# Nanobody edits against a Xanthomonadales L-asparaginase

Target, L-asparaginase from Xanthomonadales: MNATRQAIAKAMDDSAAAWTAGDLDGFMRLYEDAPTTRYINAHGMVTGYAAIRAAYAPRFSAATGKPMGKLRLELIDVQQLGPQHAFVIGRYHLAQPDGSEATGITTLLFHAHDGQWHIVVDHTS

Starting nanobody, numbered sequentially rather than by an antibody scheme: QVQLQESGGGLVQAGGSLRLSCAASGSLSSFNTMGWYRQAPGKQRELVAAISRQGGTDYANSVKGRFTISRDNAANTVYLQMNSLKPEDTAVYYCNVARFGSWLTTEFYWGQGTQVTVSS

This is the structural model for those sequences.
């Protein structure tokens, strides 16, 4: 595993652990803090770090009555596109307390600054 | 598919109050979360307040104790009561609703925004 793959894998693992711990800001550190950062799903696109954080925030509230579950982010493929950009295919796995598991494919564009990789585009199914 | 209409913005002196309303074109009962965001000129859009389907709430630190989010399911409306307003609360305020299809998949809808201006 090359240094880029290792750095991206660690960033994804840290974010997954933060989700599991109910730490919204820790989870969000994987995303680039920029107005152009995008999250895309089957229903549309959210633009900007703050808007993405806001879309996730209610899920982390105990008021929903919905436990976080144990999140694991599987790294399927990393393709470095340039010195500071990488294309990543991953799969999320969320183990619920009832024993069920939610899973799906995530396709990510990462940008690096000072060796630290952040998501600039997230398309998750 | 769902349309959101904000109202209640305007000009108010510091220390004053405003109540924002967000009327939905359909039932809000299917959405997991509803929220208010704001964007000042030259700044990023930030979360102000969110409310879950079960009625639990979450607030940005800068507004805790001053702002209250609530909803009326019968009226398909979400409210933001804004008290003790400060000039730094000046922004366009946007309503948002979200539905979780899977736990990571969210359906998002935004309103057009309403201007709140707080003068000193």
């Amino acid at each position: 595993m090359n240094a880029t793959r290792q750095a991206i894998a660690k960033a994804m693992d840290d974010s997954a652990a933060a989700w599991t711990a109910g730490d919204l800001d820790g989870f969000m550190r994987l995303y680039e803090d920029a107005p152009t950062t995008r999250y895309i799903n089957a229903h549309g696109m959210v633009t900007g770090y703050a808007a993405i954080r806001a879309a996730y925030a209610p899920r982390f509230s105990a008021a929903t009555g919905k436990p976080m579950g144990k999140l694991r982010l599987e790294l399927i493929d990393v393709q470095q596109l340039g010195p500071q950009h990488a294309f990543v295919i991953g799969r999320y796995h969320l183990a619920q307390p009832d024993g069920s598991e939610a899973t799906g494919i995530t396709t990510l564009l990462f940008h690096a600054h000072d060796g630290q990789w952040h998501i600039v585009v997230d398309h998750t199914s | 598919q769902v349309q959101l209409q904000e109202s209640g913005g305007g000009l108010v002196q510091a220390g004053g109050s405003l109540r924002l309303s967000c009327a939905a074109s359909g039932s809000l009962s299917s959405f997991n979360t509803m929220g208010w965001y704001r964007q000042a000129p030259g700044k990023q859009r930030e979360l102000v307040a969110a409310i879950s389907r079960q009625g639990g709430t979450d607030y940005a630190n800068s507004v805790k104790g001053r702002f209250t989010i609530s909803r009326d399911n019968a009226a398909n409306t979400v409210y933001l009561q804004m008290n003790s307003l400060k000039p730094e609360d000046t922004a366009v305020y946007y309503c948002n609703v979200a539905r979780f299809g899977s736990w990571l998949t969210t359906e998002f809808y935004w309103g057009q925004g309403t201007q709140v201006t707080v003068s000193s």

All structures and effects on binding here are computed predictions, not measurements.

## The binder's CDR2 and CDR3 loops

Trial 1. The starting binder, our first baseline, has no reliable pose from which to read contacts. What's the verdict on W103R+L104G+T105D in CDR3?

Result: Unfavourable, with weaker predicted binding and still no reliable pose. Removing two large hydrophobic side chains may leave the loop less to bury.

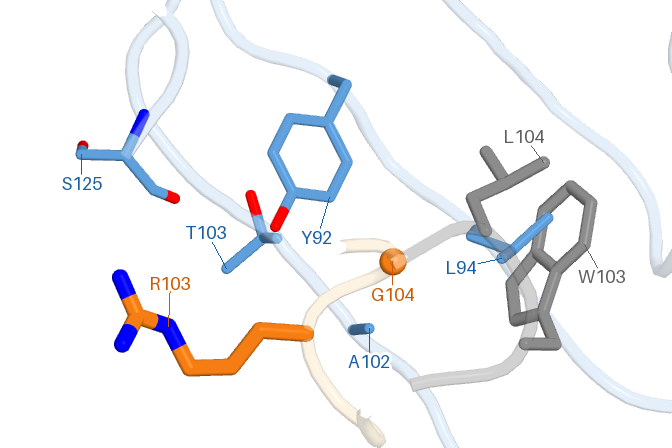
W103R and L104G near target Y92, L94 and A102, with the old binder overlaid on the new pose (old side chains gray, new orange, target blue). Only one of the repeated predictions is pictured each time, with dashes for its possible hydrogen bonds; the description keeps to bonds found in a majority of the models.

Trial 2. Would D58F+F108Y, in CDR2 and CDR3 of the same unplaced binder, tighten or loosen the grip?

Result: Loosen it, in the model. Both edits install aromatic rings, but no dependable contacts emerge to explain the loss.

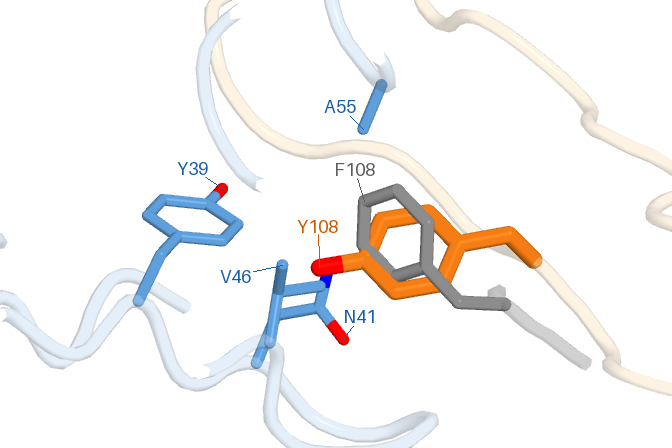
F108Y near target Y39, N41, V46 and A55.

Trial 3. Does S52P+E107D, again in CDR2 and CDR3, leave binding better or worse than the baseline?

Result: Worse, as predicted binding goes. Proline restricts the backbone and aspartate shortens an acid's reach, but the pose is too uncertain to blame either.

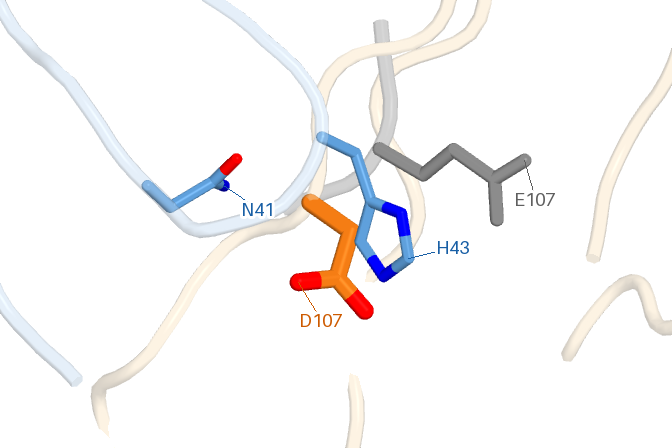
E107D near target N41 and H43.

Trial 4. What's the verdict on D58F+S102G, which trades a CDR2 charge for a ring and frees the CDR3 backbone?

Result: Unfavourable, with weaker computed binding and no settled pose. D58F has now featured in two losses, though never alone.

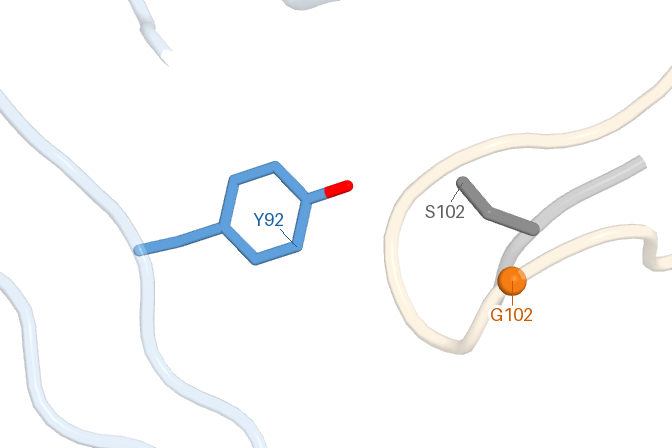
S102G near target Y92.

Trial 5. Would F100W+L104R+T105A, all in the still unplaced CDR3, tighten or loosen the grip?

Result: Neither, likely. Predicted binding is about equal and the pose remains uncertain, so the baseline stays.

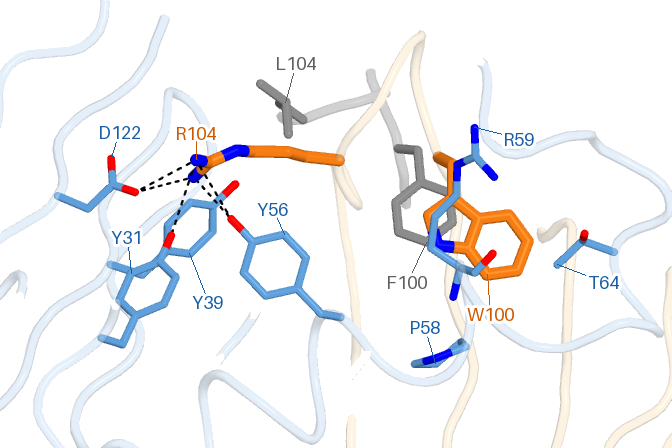
L104R and F100W near target Y39, Y56, P58 and R59.

Trial 6. Does F100E+E107H+F108M, which removes two CDR3 phenylalanines, leave binding better or worse?

Result: Worse, by prediction. Lost aromatic surface may matter, but there is no trustworthy pose to confirm it.

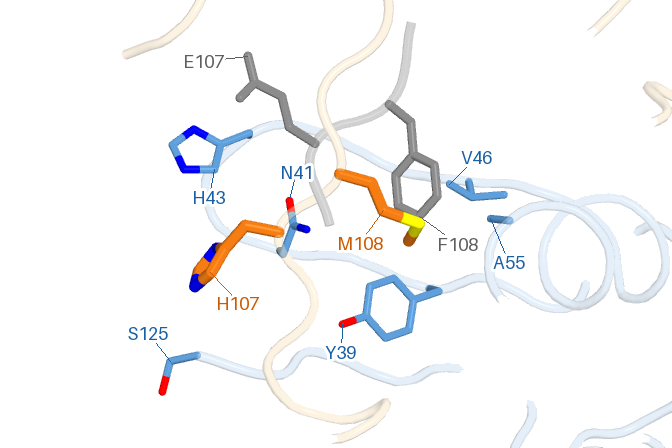
F108M and E107H near target N41, H43, V46 and A55.

Trial 7. What's the verdict on T57S+W103Y, which shrinks one CDR2 and one CDR3 residue, neither with established contacts?

Result: Favourable: predicted binding improves, and this becomes the baseline. A credible pose appears, with Y103 nestled against target W19, L71 and Y92, while S57 only grazes target A63. Tyrosine plausibly fits this hydrophobic pocket better than the bulkier tryptophan.

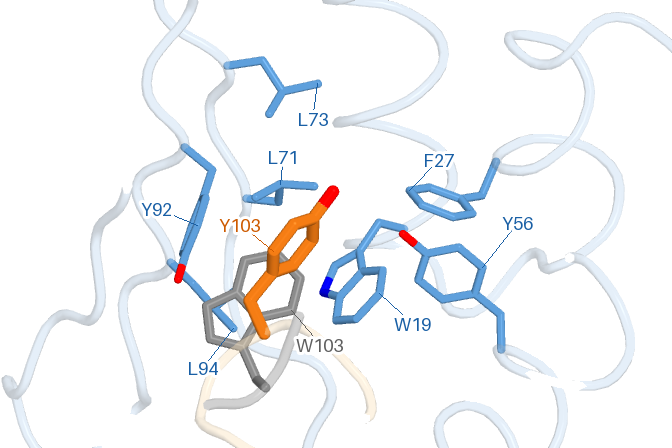
W103Y among target W19, F27, L71 and Y92.

## CDR3 and the surfaces flanking it

Trial 8. Binder S52 touches target A63 and T64, hydrogen-bonding to the A63 backbone. F100 rests on target P58, R59 and T64, L104 on target Y39, Y56 and T124, and T105 brushes target N41 and Y56. Would S52H+F100W+L104G+T105D tighten or loosen the grip?

Result: Tighten it, in the model, and all four edits are kept. H52 bonds to target S61 instead, and W100 also reaches target K66. The G104 backbone hydrogen-bonds to target Y39 and N41, and the D105 backbone to target H43. Binder S102 gains a backbone bond to target R59, while framework Y37 leaves target P58. Glycine probably lets the loop lie closer to the target's strand. L104G+T105D also appeared in trial 1, so context seems to matter.

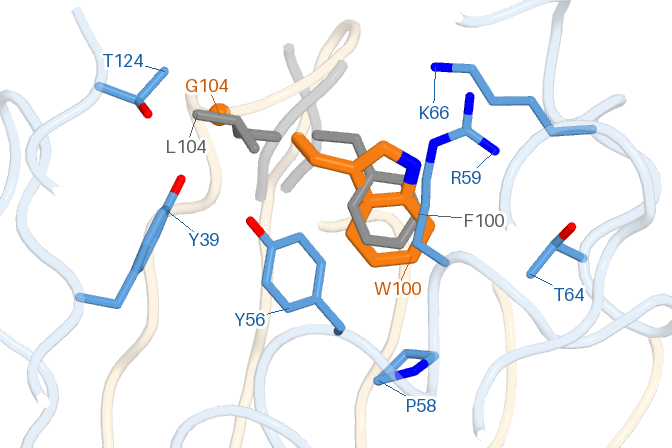
F100W and L104G near target Y39, Y56, R59 and K66.

Trial 9. Binder H52 and W100 hold those new contacts, the G101 backbone bonds to target K66, and Y103 sits against target W19, F27, L71, Y92 and T124. Does H52S+W100F+G101P+Y103K leave binding better or worse?

Result: Far worse, by prediction, and the pose is no longer reliable. Two edits merely restore earlier residues, so suspicion falls on lysine's charge in a hydrophobic pocket and proline's constraint on the loop.

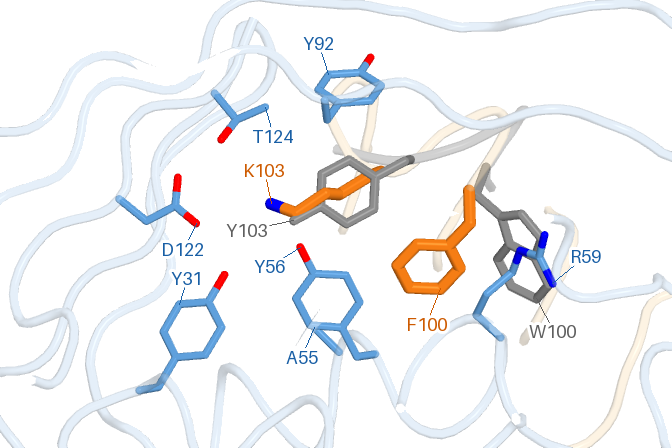
Y103K and W100F near target Y56, R59, Y92 and T124.

Trial 10. Binder S57 grazes target A63, A98 has no consistent contact, and the T106 backbone bonds to target N41. What's the verdict on S57T+A98Q+T106I?

Result: Favourable: computed binding improves, giving a new baseline. Q98 bonds to the target A55 backbone and touches target P58, I106 adds packing against target Y56, and T57 changes little. Binder S102 and D105 bond to target Y92 and H43 respectively, while the bonds to target S61 from H52 and to target R59 from S102 go. The larger side chains probably help by reaching the target's helix.

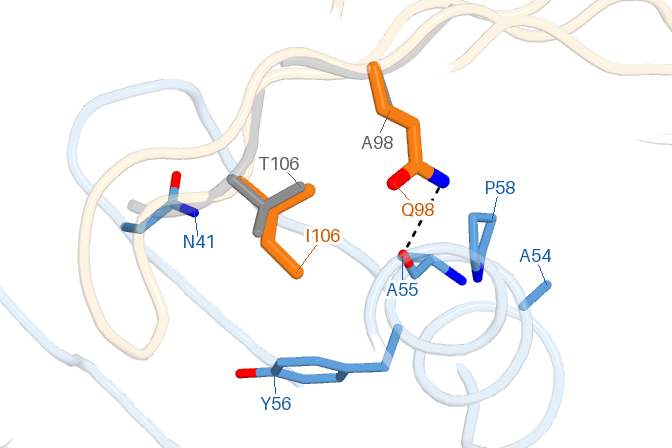
T106I and A98Q near target N41, A55, Y56 and P58.

Trial 11. Binder T33 in CDR1 touches target P58, D58 bonds to target S61, G104 bonds to target Y39 and N41, and F108 covers target V46 and A55. Would T33S+D58E+G104V+F108Y tighten or loosen the grip?

Result: Loosen it greatly, in the model, leaving no dependable pose. Branched valine may disrupt the close backbone approach at 104, though any of the four edits could contribute.

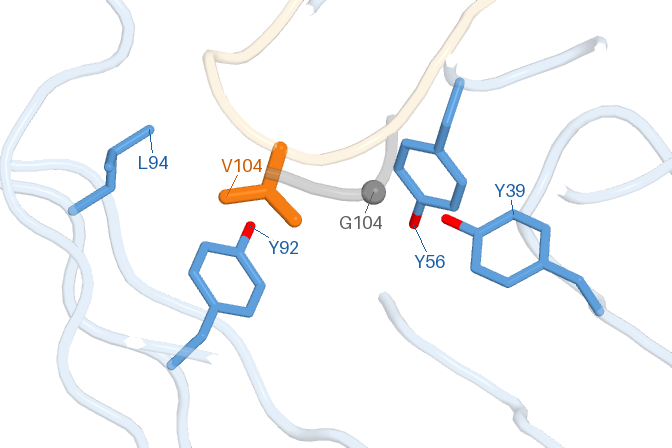
G104V near target Y39, Y56, Y92 and L94.

Trial 12. Binder R53 in CDR2 has no lasting contact, and S102 bonds to target Y92. Does R53S+S102G leave binding better or worse?

Result: Better, by prediction, and both edits carry forward. G102 only skims target W19, R59 and L94, and I106 gains target A55, while framework Y37 and Q44 lose target A54 and A50 respectively. These contacts do not readily explain the gain; glycine may ease the turn beside Y103.

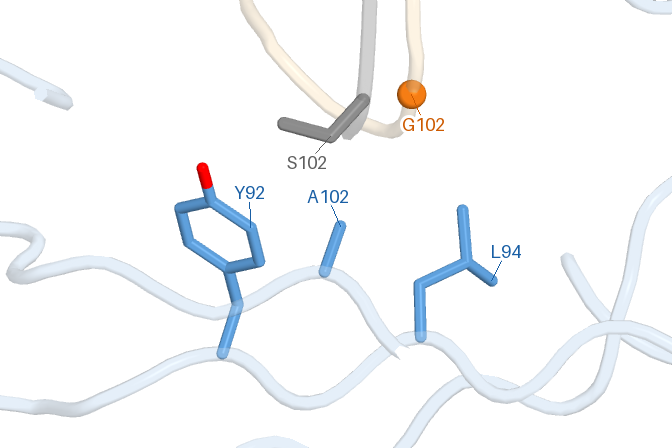
S102G near target Y92, L94 and A102.

## The CDR3 tip and the interface rim

Trial 13. Binder W100 lies on target R59, T64 and K66, and G104 keeps its two backbone bonds. What's the verdict on W100F+G104Y?

Result: Strongly unfavourable, with much weaker predicted binding. The pose shifts: Y104 takes over the pocket, Y103 loses target W19, F27 and L71, and F100 retains only target R59. Neighbouring tyrosines apparently compete for one site, at the cost of the backbone bonds at 104.

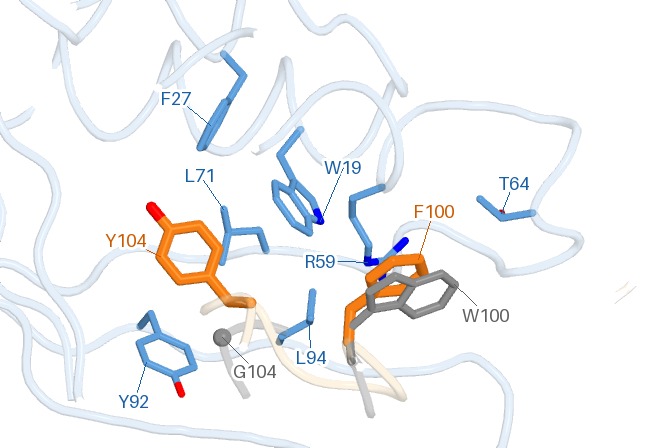
G104Y and W100F near target W19, F27, R59 and Y92, with the old binder overlaid on the new pose.

Trial 14. Binder Y103 fills the pocket, and I106 rests on target A55 and Y56 while bonding to target N41. Would Y103I+I106V tighten or loosen the grip?

Result: Loosen it sharply, in the model. I103 gains backbone bonds to target Y39 and Y56 but loses target T124. V106 keeps its bond and loses its packing, although binder Q98 picks up target A55. Both smaller side chains probably leave space unfilled.

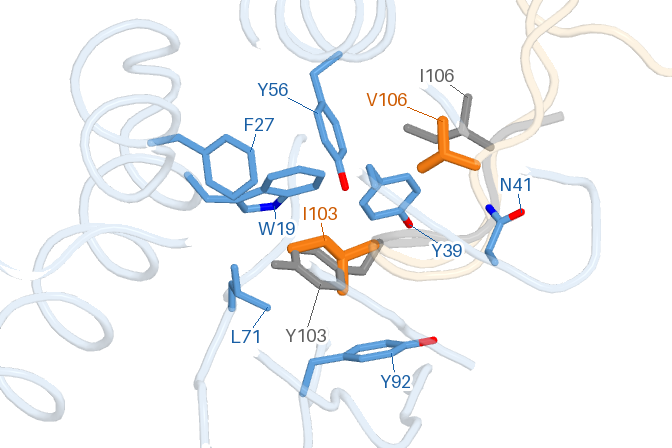
Y103I and I106V near target W19, N41, Y56 and Y92.

Trial 15. Binder G56 in CDR2 just brushes target A63, and Y103 spans the pocket to target T124. Does G56T+Y103F leave binding better or worse?

Result: Far worse, by prediction. T56 packs against target A63 and bonds to its backbone, while F103 exchanges target T124 for L94. The missing hydroxyl may alter how the ring sits, or threonine may strain CDR2.

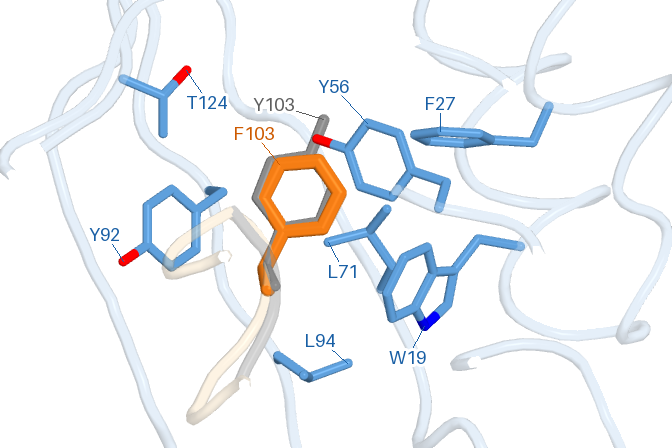
Y103F among target W19, Y92, L94 and T124.

Trial 16. Binder G102 skims the pocket's edge, Y103 occupies it, and E107 leans on target H43. What's the verdict on G102N+Y103F+E107N?

Result: Strongly unfavourable, with much weaker computed binding. N102 touches target Y92 and A102, N107 bonds to target H43, and the framework contacts lost in trial 12 return. However, F103 trades target T124 for L73, binder T33 and Q98 leave target P58, and D105 loses its bond to target H43. Two large losses now share Y103F, which suggests the hydroxyl matters without isolating it.

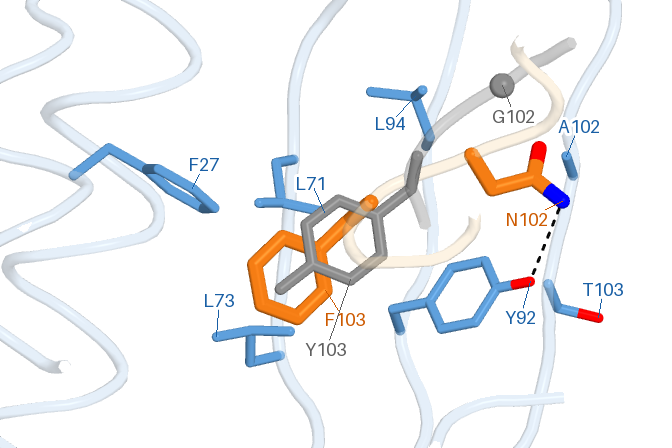
Y103F and G102N near target L73, Y92, L94 and A102.

Trial 17. Binder N32 in CDR1 has no regular contact, and F108 covers target V46 and A55. Would N32D+F108Q tighten or loosen the grip?

Result: Tighten it, in the model, and both edits stay. D32 grazes target K66, Q108 only brushes target V46 and A55, and binder Q98 loses target P58. Packing does not explain the gain, but attraction between aspartate and lysine might contribute.

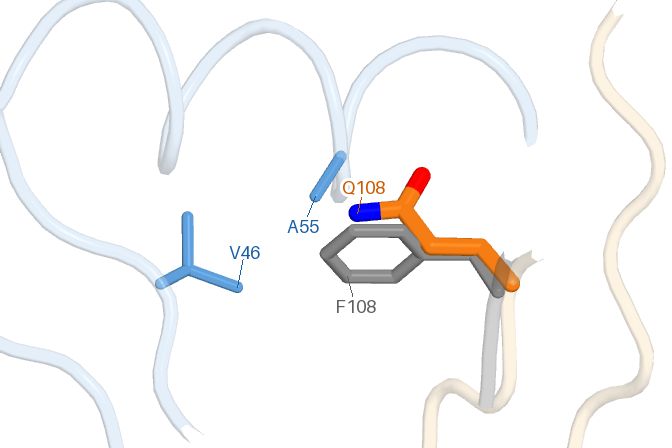
F108Q near target V46 and A55.

## What the target asks of a binder

Trial 17 gives the best design, with a confidently modelled interface and far better predicted binding than the start.

Final nanobody: QVQLQESGGGLVQAGGSLRLSCAASGSLSSFDTMGWYRQAPGKQRELVAAIHSQGGTDYANSVKGRFTISRDNAANTVYLQMNSLKPEDTAVYYCNVQRWGGYGDIEQYWGQGTQVTVSS

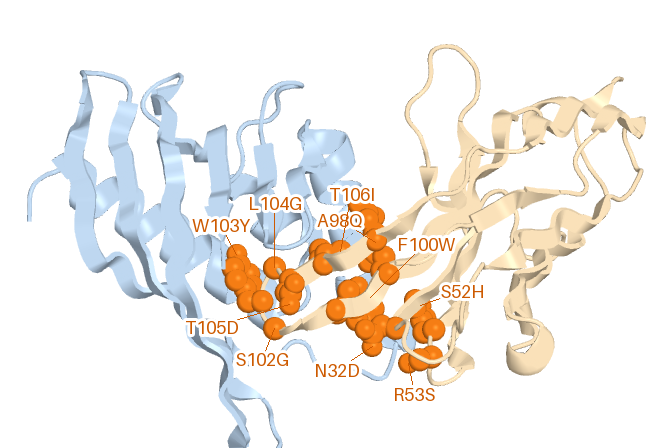
The final complex, target pale blue and binder pale orange, with side chains that differ from the start as orange spheres.

The predictions favour a CDR3 anchored by tyrosine at 103, in the pocket of target W19, F27, L71, Y92 and T124. They favour glycine on either side, with the G104 backbone bonding to target Y39 and N41. Binder W100 provides a broad ring against target P58, R59, T64 and K66, and I106 provides hydrophobic bulk against target A55 and Y56.

Around this core, the favoured design uses polar residues: binder Q98 bonds to the target A55 backbone, D58 to target S61, and D105 to target H43, which E107 also touches. Binder H52 rests on target A63 and T64, and T33 on target P58. Position 108 does not appear to need a ring.

The predictions discourage charged, aliphatic or hydroxyl-free replacements for Y103, valine or tyrosine at 104, proline at 101, and smaller side chains at 100 or 106. Every trial combined edits, so these preferences are inferences rather than isolated effects.